Designing a nanobody against a molybdopterin synthase sulfur carrier subunit

A phenylalanine on one of the target's strands lies within reach of both CDR1 and CDR3 of the starting nanobody. The target is the molybdopterin synthase sulfur carrier subunit from Actinomycetota. All structures and binding changes here come from a computational model's assessment of predicted interfaces, not from measurement.

Target sequence: MPTIQFFAALRQIAGAREIEMEAGTVKEALERLSTDYGGRLDRYLRISTVLINGKNVAQRKGRRTKLEPDDVVSIFPPLGGG

Starting nanobody: EVQLVESGGGLVQPGGSLRLSCAASGRTDGIVVNGWFRQAPGKGRELVASIFSDDGPTYYPDSVEGRFTISRDNAKRMVYLQMNSLRAEDTAVYYCAAFALTSSGRITEYWGQGTQVTVSS

The two are predicted to dock like this:
């Protein structure tokens, strides 16, 4: 299962630094996060930079980028802090 | 391992300017995000600027937008924070941070020891 790493305000809202999630694409992962957290992440998710294994998905297929089982998806919202 | 050292802090009058510097050493090729954070007494650490390594976006919270500018010189392994129009509420310890990719695909955080900025008349 892919790993989702949360940063900044997302950590506080999610209550975790990371979770594991079954998802085939970045878009699917973000949709499941929206559902699982009752929409509380959504305003940050919309404006976050998403990396897969350190690489920005905007330079690939964006949110349609496929996820492999060992992928680490890192989500950086505009408000930071650890 | 990444090591970060901040410099350039000090005492300034309101409306003044400072430029903070952050020197990075060690295995810096894995850094994907650099940031500046600050912590005022009795408060949590907050982000004041970030920049992604691959010509990615910069980010500033509303409290510093238009006054602070993050920049990076990869050849010198330096990250800078230009702080203009300083206010008393900008008084804090400022920390340089680096977010670096590990072999597992995780991103690990590295922090400097901080440099004090005091804005007072």
């Amino acid at each position: 299962m892919p790993t989702i790493q949360f940063f900044a305000a997302l950590r506080q809202i999610a209550g975790a630094r990371e979770i594991e999630m079954e998802a085939g694409t970045v878009k699917e992962a973000l949709e499941r996060l929206s559902t699982d957290y009752g929409g509380r992440l959504d305003r940050y998710l919309r404006i976050s930079t998403v990396l897969i294994n350190g690489k920005n998905v905007a330079q690939r297929k964006g949110r349609r980028t496929k996820l492999e089982p060992d992928d680490v998806v890192s989500i950086f919202p505009p408000l930071g802090g650890g | 391992e990444v090591q970060l050292v901040e410099s350039g802090g000090g005492l300034v009058q309101p409306g003044g300017s400072l430029r903070l510097s952050c020197a990075a050493s060690g295995r810096t090729d894995g850094i994907v995000v650099n940031g500046w954070f600050r912590q005022a007494p009795g408060k949590g650490r907050e982000l004041v600027a970030s920049i992604f390594s691959d010509d990615g976006p910069t980010y500033y919270p509303d409290s510093v937008e238009g006054r602070f500018t993050i920049s990076r010189d990869n050849a010198k392994r330096m990250v800078y924070l230009q702080m203009n129009s300083l206010r008393a509420e900008d008084t804090a310890v400022y920390y340089c941070a680096a977010f670096a990719l590990t072999s597992s695909g995780r991103i690990t955080e590295y922090w400097g020891q901080g440099t004090q900025v005091t804005v007072s008349s």

Numbering is sequential along each chain, and the phenylalanine is the target's F76. Mutations are always in the nanobody. Each variant is built on and compared with the reference, the best design so far.

Is a CDR3 variant with L101Y, G105T and R106K predicted to bind worse than the reference? L101 rests on target N53, G105 grazes target N53 and V72, and R106 contacts target Q5 and V72 and forms a salt bridge with E18. Yes, it is predicted to be worse. No reliable pose emerges. Added bulk may crowd the loop, but no mutation can be singled out.

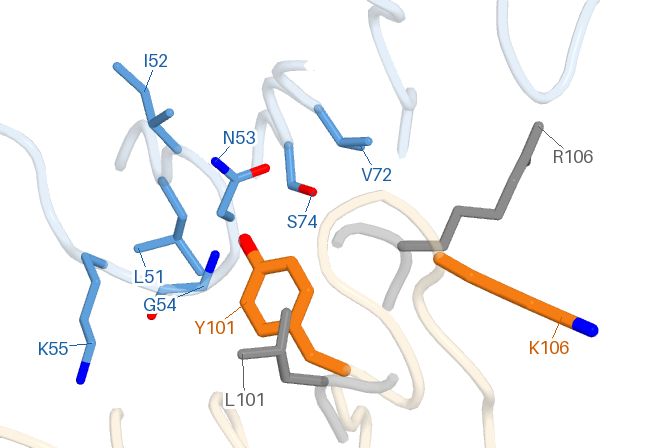
L101Y and R106K overlaid on the earlier pose near target N53, G54 and V72, with old side chains gray, new ones orange and target residues blue. In every panel, a dashed line is a polar contact in that particular model; only those that persist from model to model count as bonds in the text.

Which way does predicted binding move when L101V and R106L replace the residues facing target N53 and target Q5, E18 and V72, respectively? The model shows no real shift. V101 meets target G54, L106 keeps only V72, and nanobody Y59 loses target L79. A gain and a loss may be cancelling.

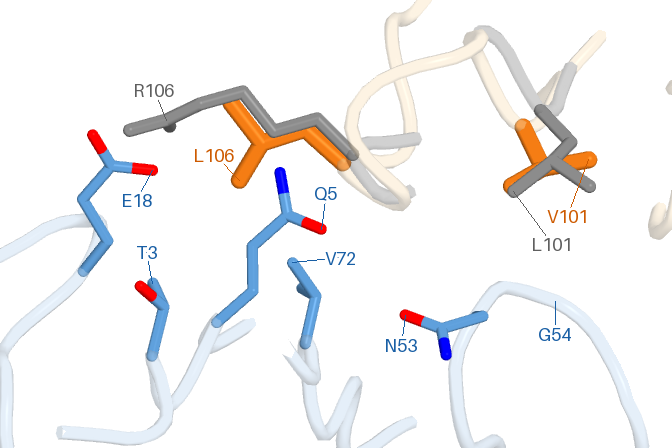
R106L and L101V beside target Q5, E18, N53, G54 and V72.

Is L101V alone, shortening the side chain on target N53, better, worse or equivalent? It is predicted to be better and becomes the reference. Valine moves onto target G54, where the lack of a side chain probably lets it nestle close. This suggests that R106L offsets the benefit in the previous variant.

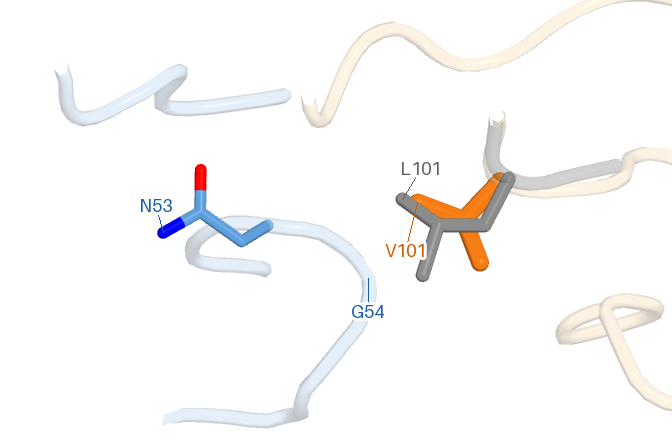
L101V next to target N53 and G54.

Do V33W in CDR1 and E109S in CDR3 weaken modelled binding, given that V33 now skims target L79 and E109 pairs with target R11? Yes, the prediction is far worse, with no dependable pose. The large tryptophan, the loss of a charge pair, or both could be responsible.

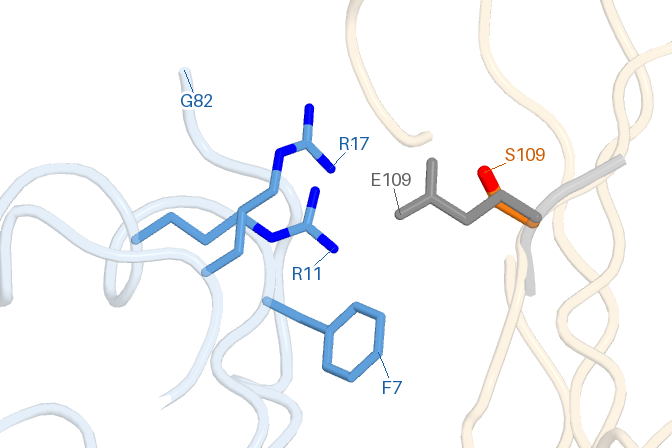
E109S near target F7, R11 and R17.

What direction does computed binding take with F52W and S104T? In CDR2, F52 lies against target T49, L51 and F76, while CDR3's S104 grazes target V72. Predicted binding rises, and both mutations are kept. W52 holds the same partners, T104 brushes target N53 and V72, and nanobody F99 gains target L79. The broader ring may cover its largely nonpolar patch better, though this variant cannot separate the two mutations.

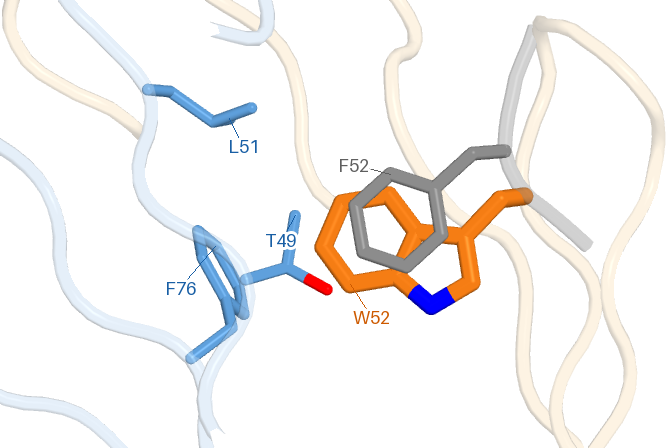
F52W against target T49, L51 and F76.

How does R106H rate, replacing the arginine that spans target Q5, V72 and E18? It is computed to be equivalent, so the reference stays. Histidine keeps Q5 and V72 and hydrogen-bonds to E18, which may substitute for the salt bridge. Target L51 gains contact with nanobody I107 and loses it with V32.

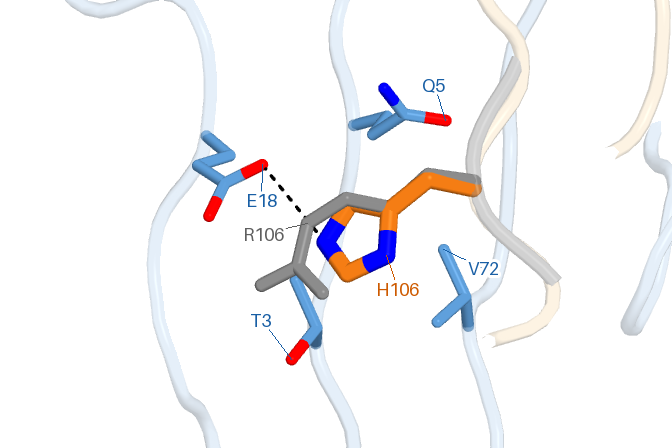
R106H among target T3, Q5, E18 and V72.

Is S50D, at a CDR2 position with no consistent target contact, worse than the reference? No, it is predicted to be better and is carried forward. D50 reaches target L79. That contact may help, but it does not explain why a charged group should suit a leucine neighbor.

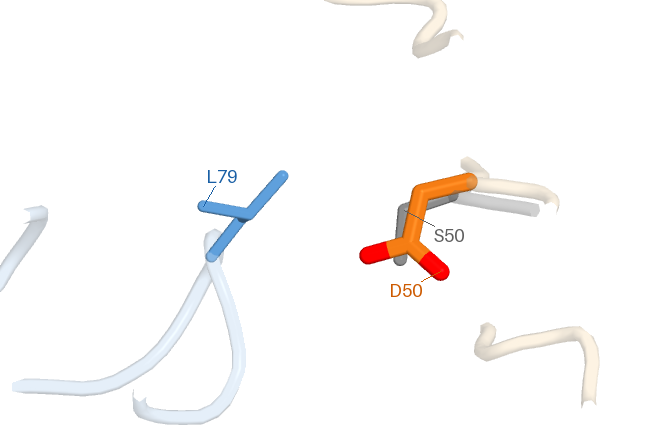
S50D beside target L79.

Does predicted binding go up or down with R106K alone, at the position contacting target Q5, V72 and E18? Neither, according to the model. Lysine preserves all three contacts, including the salt bridge, as suits another long, positive side chain. Arginine stays.

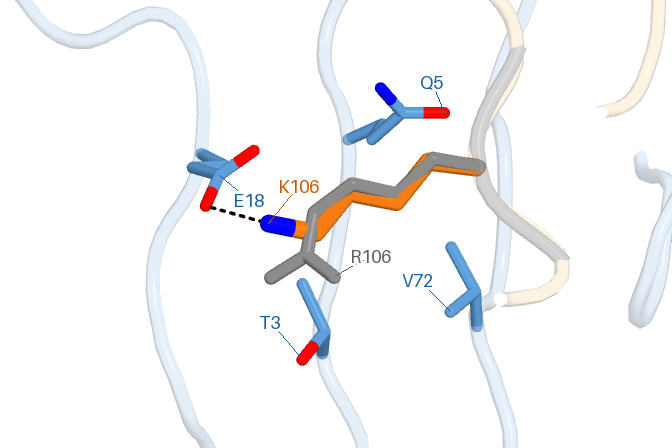
R106K with target T3, Q5, E18 and V72.

Is R106Y, putting a ring in place of the arginine on target Q5, V72 and E18, expected to be a better, worse or equivalent binder? It is predicted to be equivalent and is not adopted. Tyrosine lies across all three and adds target T3. Wider packing apparently makes up for the missing salt bridge.

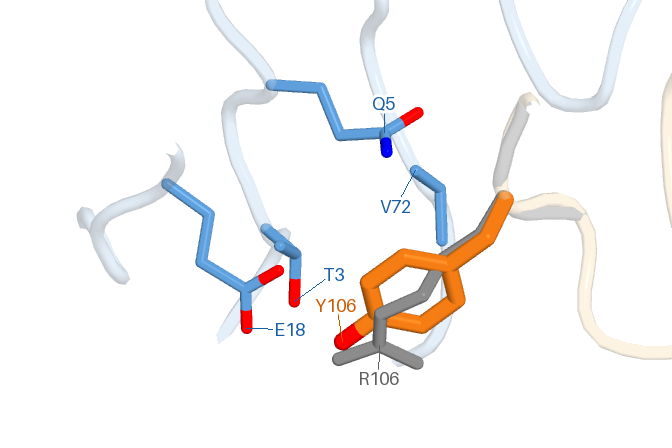
R106Y alongside target T3, Q5, E18 and V72.

Does CDR3 fare worse with F99L and V101I, where F99 contacts target F7, F76 and L79 and V101 sits on target G54? Yes, predicted binding is far worse, and no convincing pose is found. Leucine gives up ring-to-ring packing and isoleucine may overfill a close fit, but their effects cannot be separated.

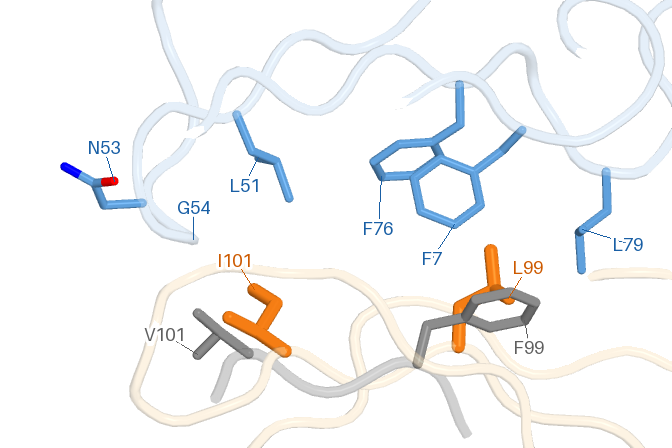
F99L and V101I near target F7, G54, F76 and L79.

Where does modelled binding head with V32Y and R106N? In CDR1, V32 rests on target L51 and G54, while R106 still spans target Q5, V72 and E18. Computed binding drops sharply, leaving no trustworthy pose. Tyrosine may be too large for the valine's place, and asparagine may be too short to reach E18.

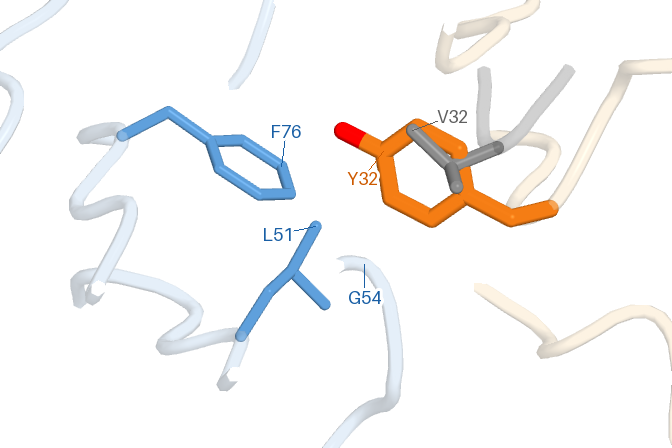
V32Y facing target L51, G54 and F76.

How should V32T be judged, changing only the valine on target L51 and G54? It is predicted to be a far worse binder. Threonine makes only glancing contact with both residues. It resembles valine in shape but has a hydroxyl in place of a methyl, so this spot probably needs a nonpolar side chain.

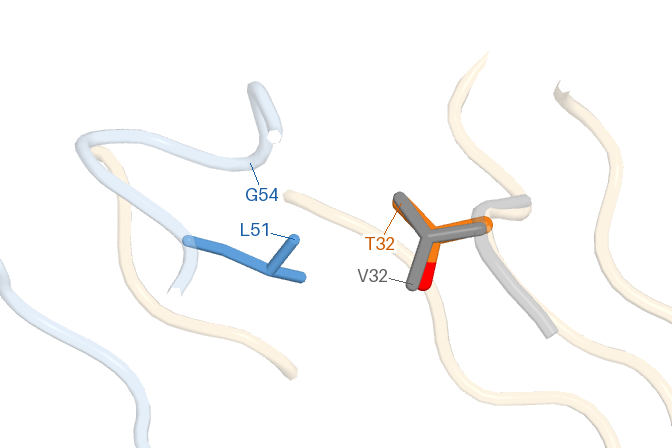
V32T next to target L51 and G54.

Is T104S, restoring serine where threonine brushes target N53 and V72, worse than the reference? No, the two are predicted to be comparable, and threonine stays. Serine just grazes V72. This points to F52W as the likelier source of the earlier joint gain.

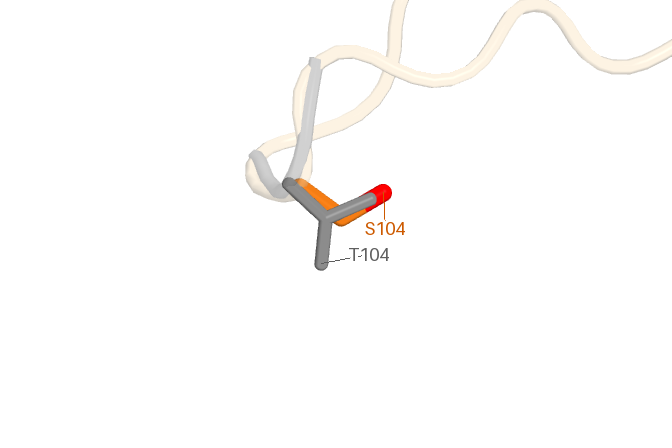
T104S, with no target residue close enough to be drawn.

Which way do V33K, D54E and Y59I move predicted binding? Nanobody V33 contacts target L79, while in CDR2, D54 skims target Q59 and Y59 now lacks a steady partner. Modelled binding improves, and all three enter the reference. K33 lies on target F76, E54 still skims Q59, and I59 takes up L79. Nanobody E109 gains target F7, while L47 loses target G80 and F99 loses L79. Rearranged nonpolar packing, including lysine's carbon chain, may explain the gain, but no single mutation can claim it.

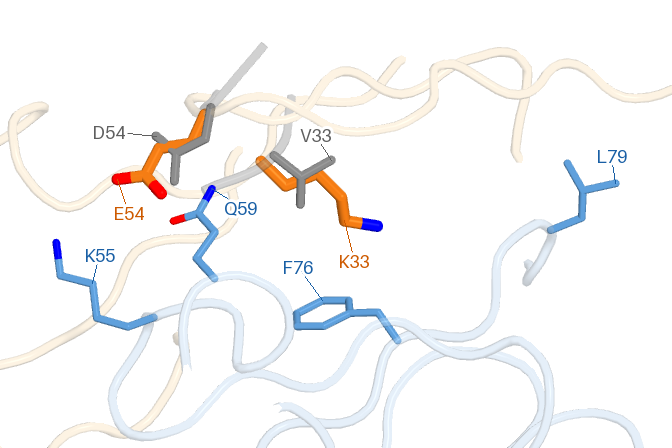
V33K and D54E near target K55, Q59, F76 and L79.

Is V101H, replacing the valine on target G54, better, worse or equivalent? It is predicted to be far worse. Histidine still meets G54 and nanobody F99 gains target G81, so the contacts alone do not explain the drop. A larger, polar ring probably fits poorly where valine also outperforms leucine.

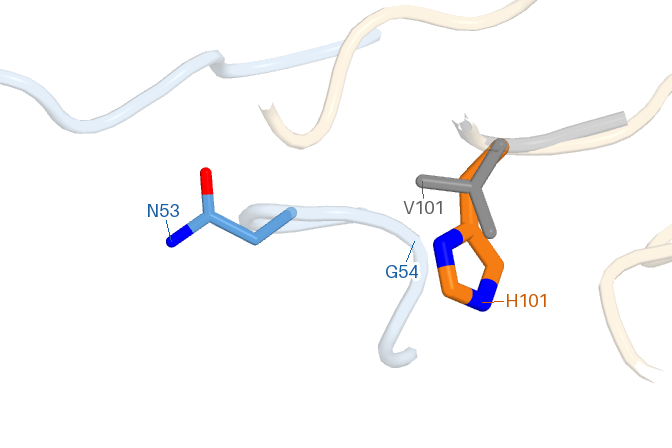
V101H beside target N53 and G54.

Is a CDR3 variant with T104M and I107S expected to be a weaker binder? T104 grazes target N53, D70 and V72, while I107 packs against target F7 and F76 and makes a backbone hydrogen bond to Q5. Yes, it is predicted to be far weaker, with no credible pose. Serine would remove nonpolar cover from both rings, though methionine may also contribute.

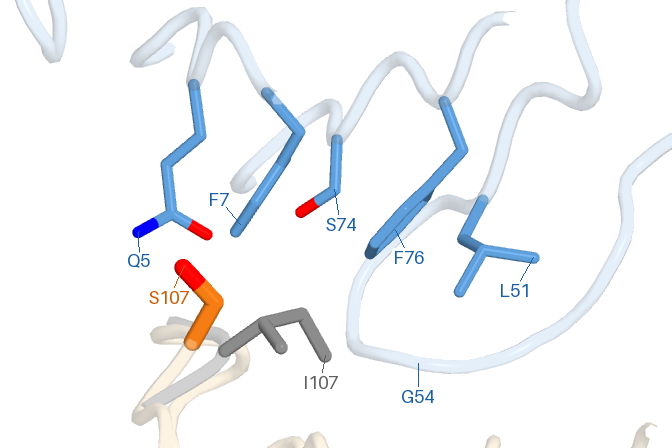
I107S overlaid on the earlier pose near target Q5, F7 and F76.

What happens to computed binding with E54W, T104F and I107Y? Nanobody E54 skims target Q59, T104 grazes target N53, D70 and V72, and I107 engages target Q5, F7 and F76. Predicted binding falls steeply, and the pose is uncertain. Three added aromatic side chains may crowd the interface, but the blame cannot be divided.

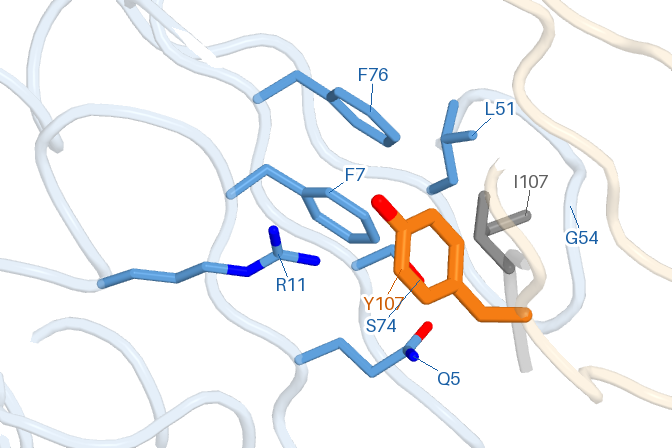
I107Y overlaid on the earlier pose near target Q5, F7, L51 and F76.

The best design overall carries V33K, S50D, F52W, D54E, Y59I, L101V and S104T. It is predicted to bind far better than the starting nanobody, and its interface is modelled with confidence.

Final nanobody: EVQLVESGGGLVQPGGSLRLSCAASGRTDGIVKNGWFRQAPGKGRELVADIWSEDGPTIYPDSVEGRFTISRDNAKRMVYLQMNSLRAEDTAVYYCAAFAVTSTGRITEYWGQGTQVTVSS

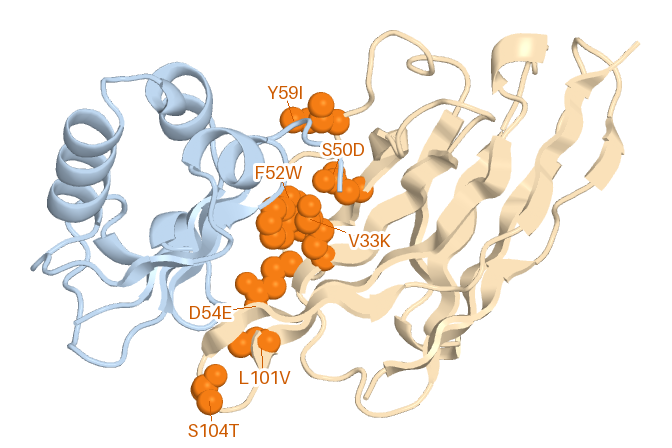
The final complex, with the target pale blue, the nanobody pale orange and side chains that differ from the start as orange spheres.

The predictions favor nonpolar cover for the target's strands. Nanobody W52 covers target T49, L51 and F76, while F99 and I107 share target F7 and F76, with I107's backbone bonded to Q5. Nanobody K33 also lies on F76, and framework L47 and CDR2's I59 meet target L79. Aspartate is preferred to serine at nanobody position 50, although the final model shows no firm contact for it.

Around target G54, the predictions favor compact, nonpolar valines at nanobody positions 32 and 101. Position 106 accepts arginine, lysine, histidine or tyrosine, all of which reach target Q5, V72 and E18. Position 104 takes serine or threonine, and nanobody E109 complements target R11.

The clearest things to avoid are threonine at nanobody position 32 and histidine at 101. Replacing nanobody F99, I107 or E109 also looks risky, though that evidence comes only from variants with several mutations.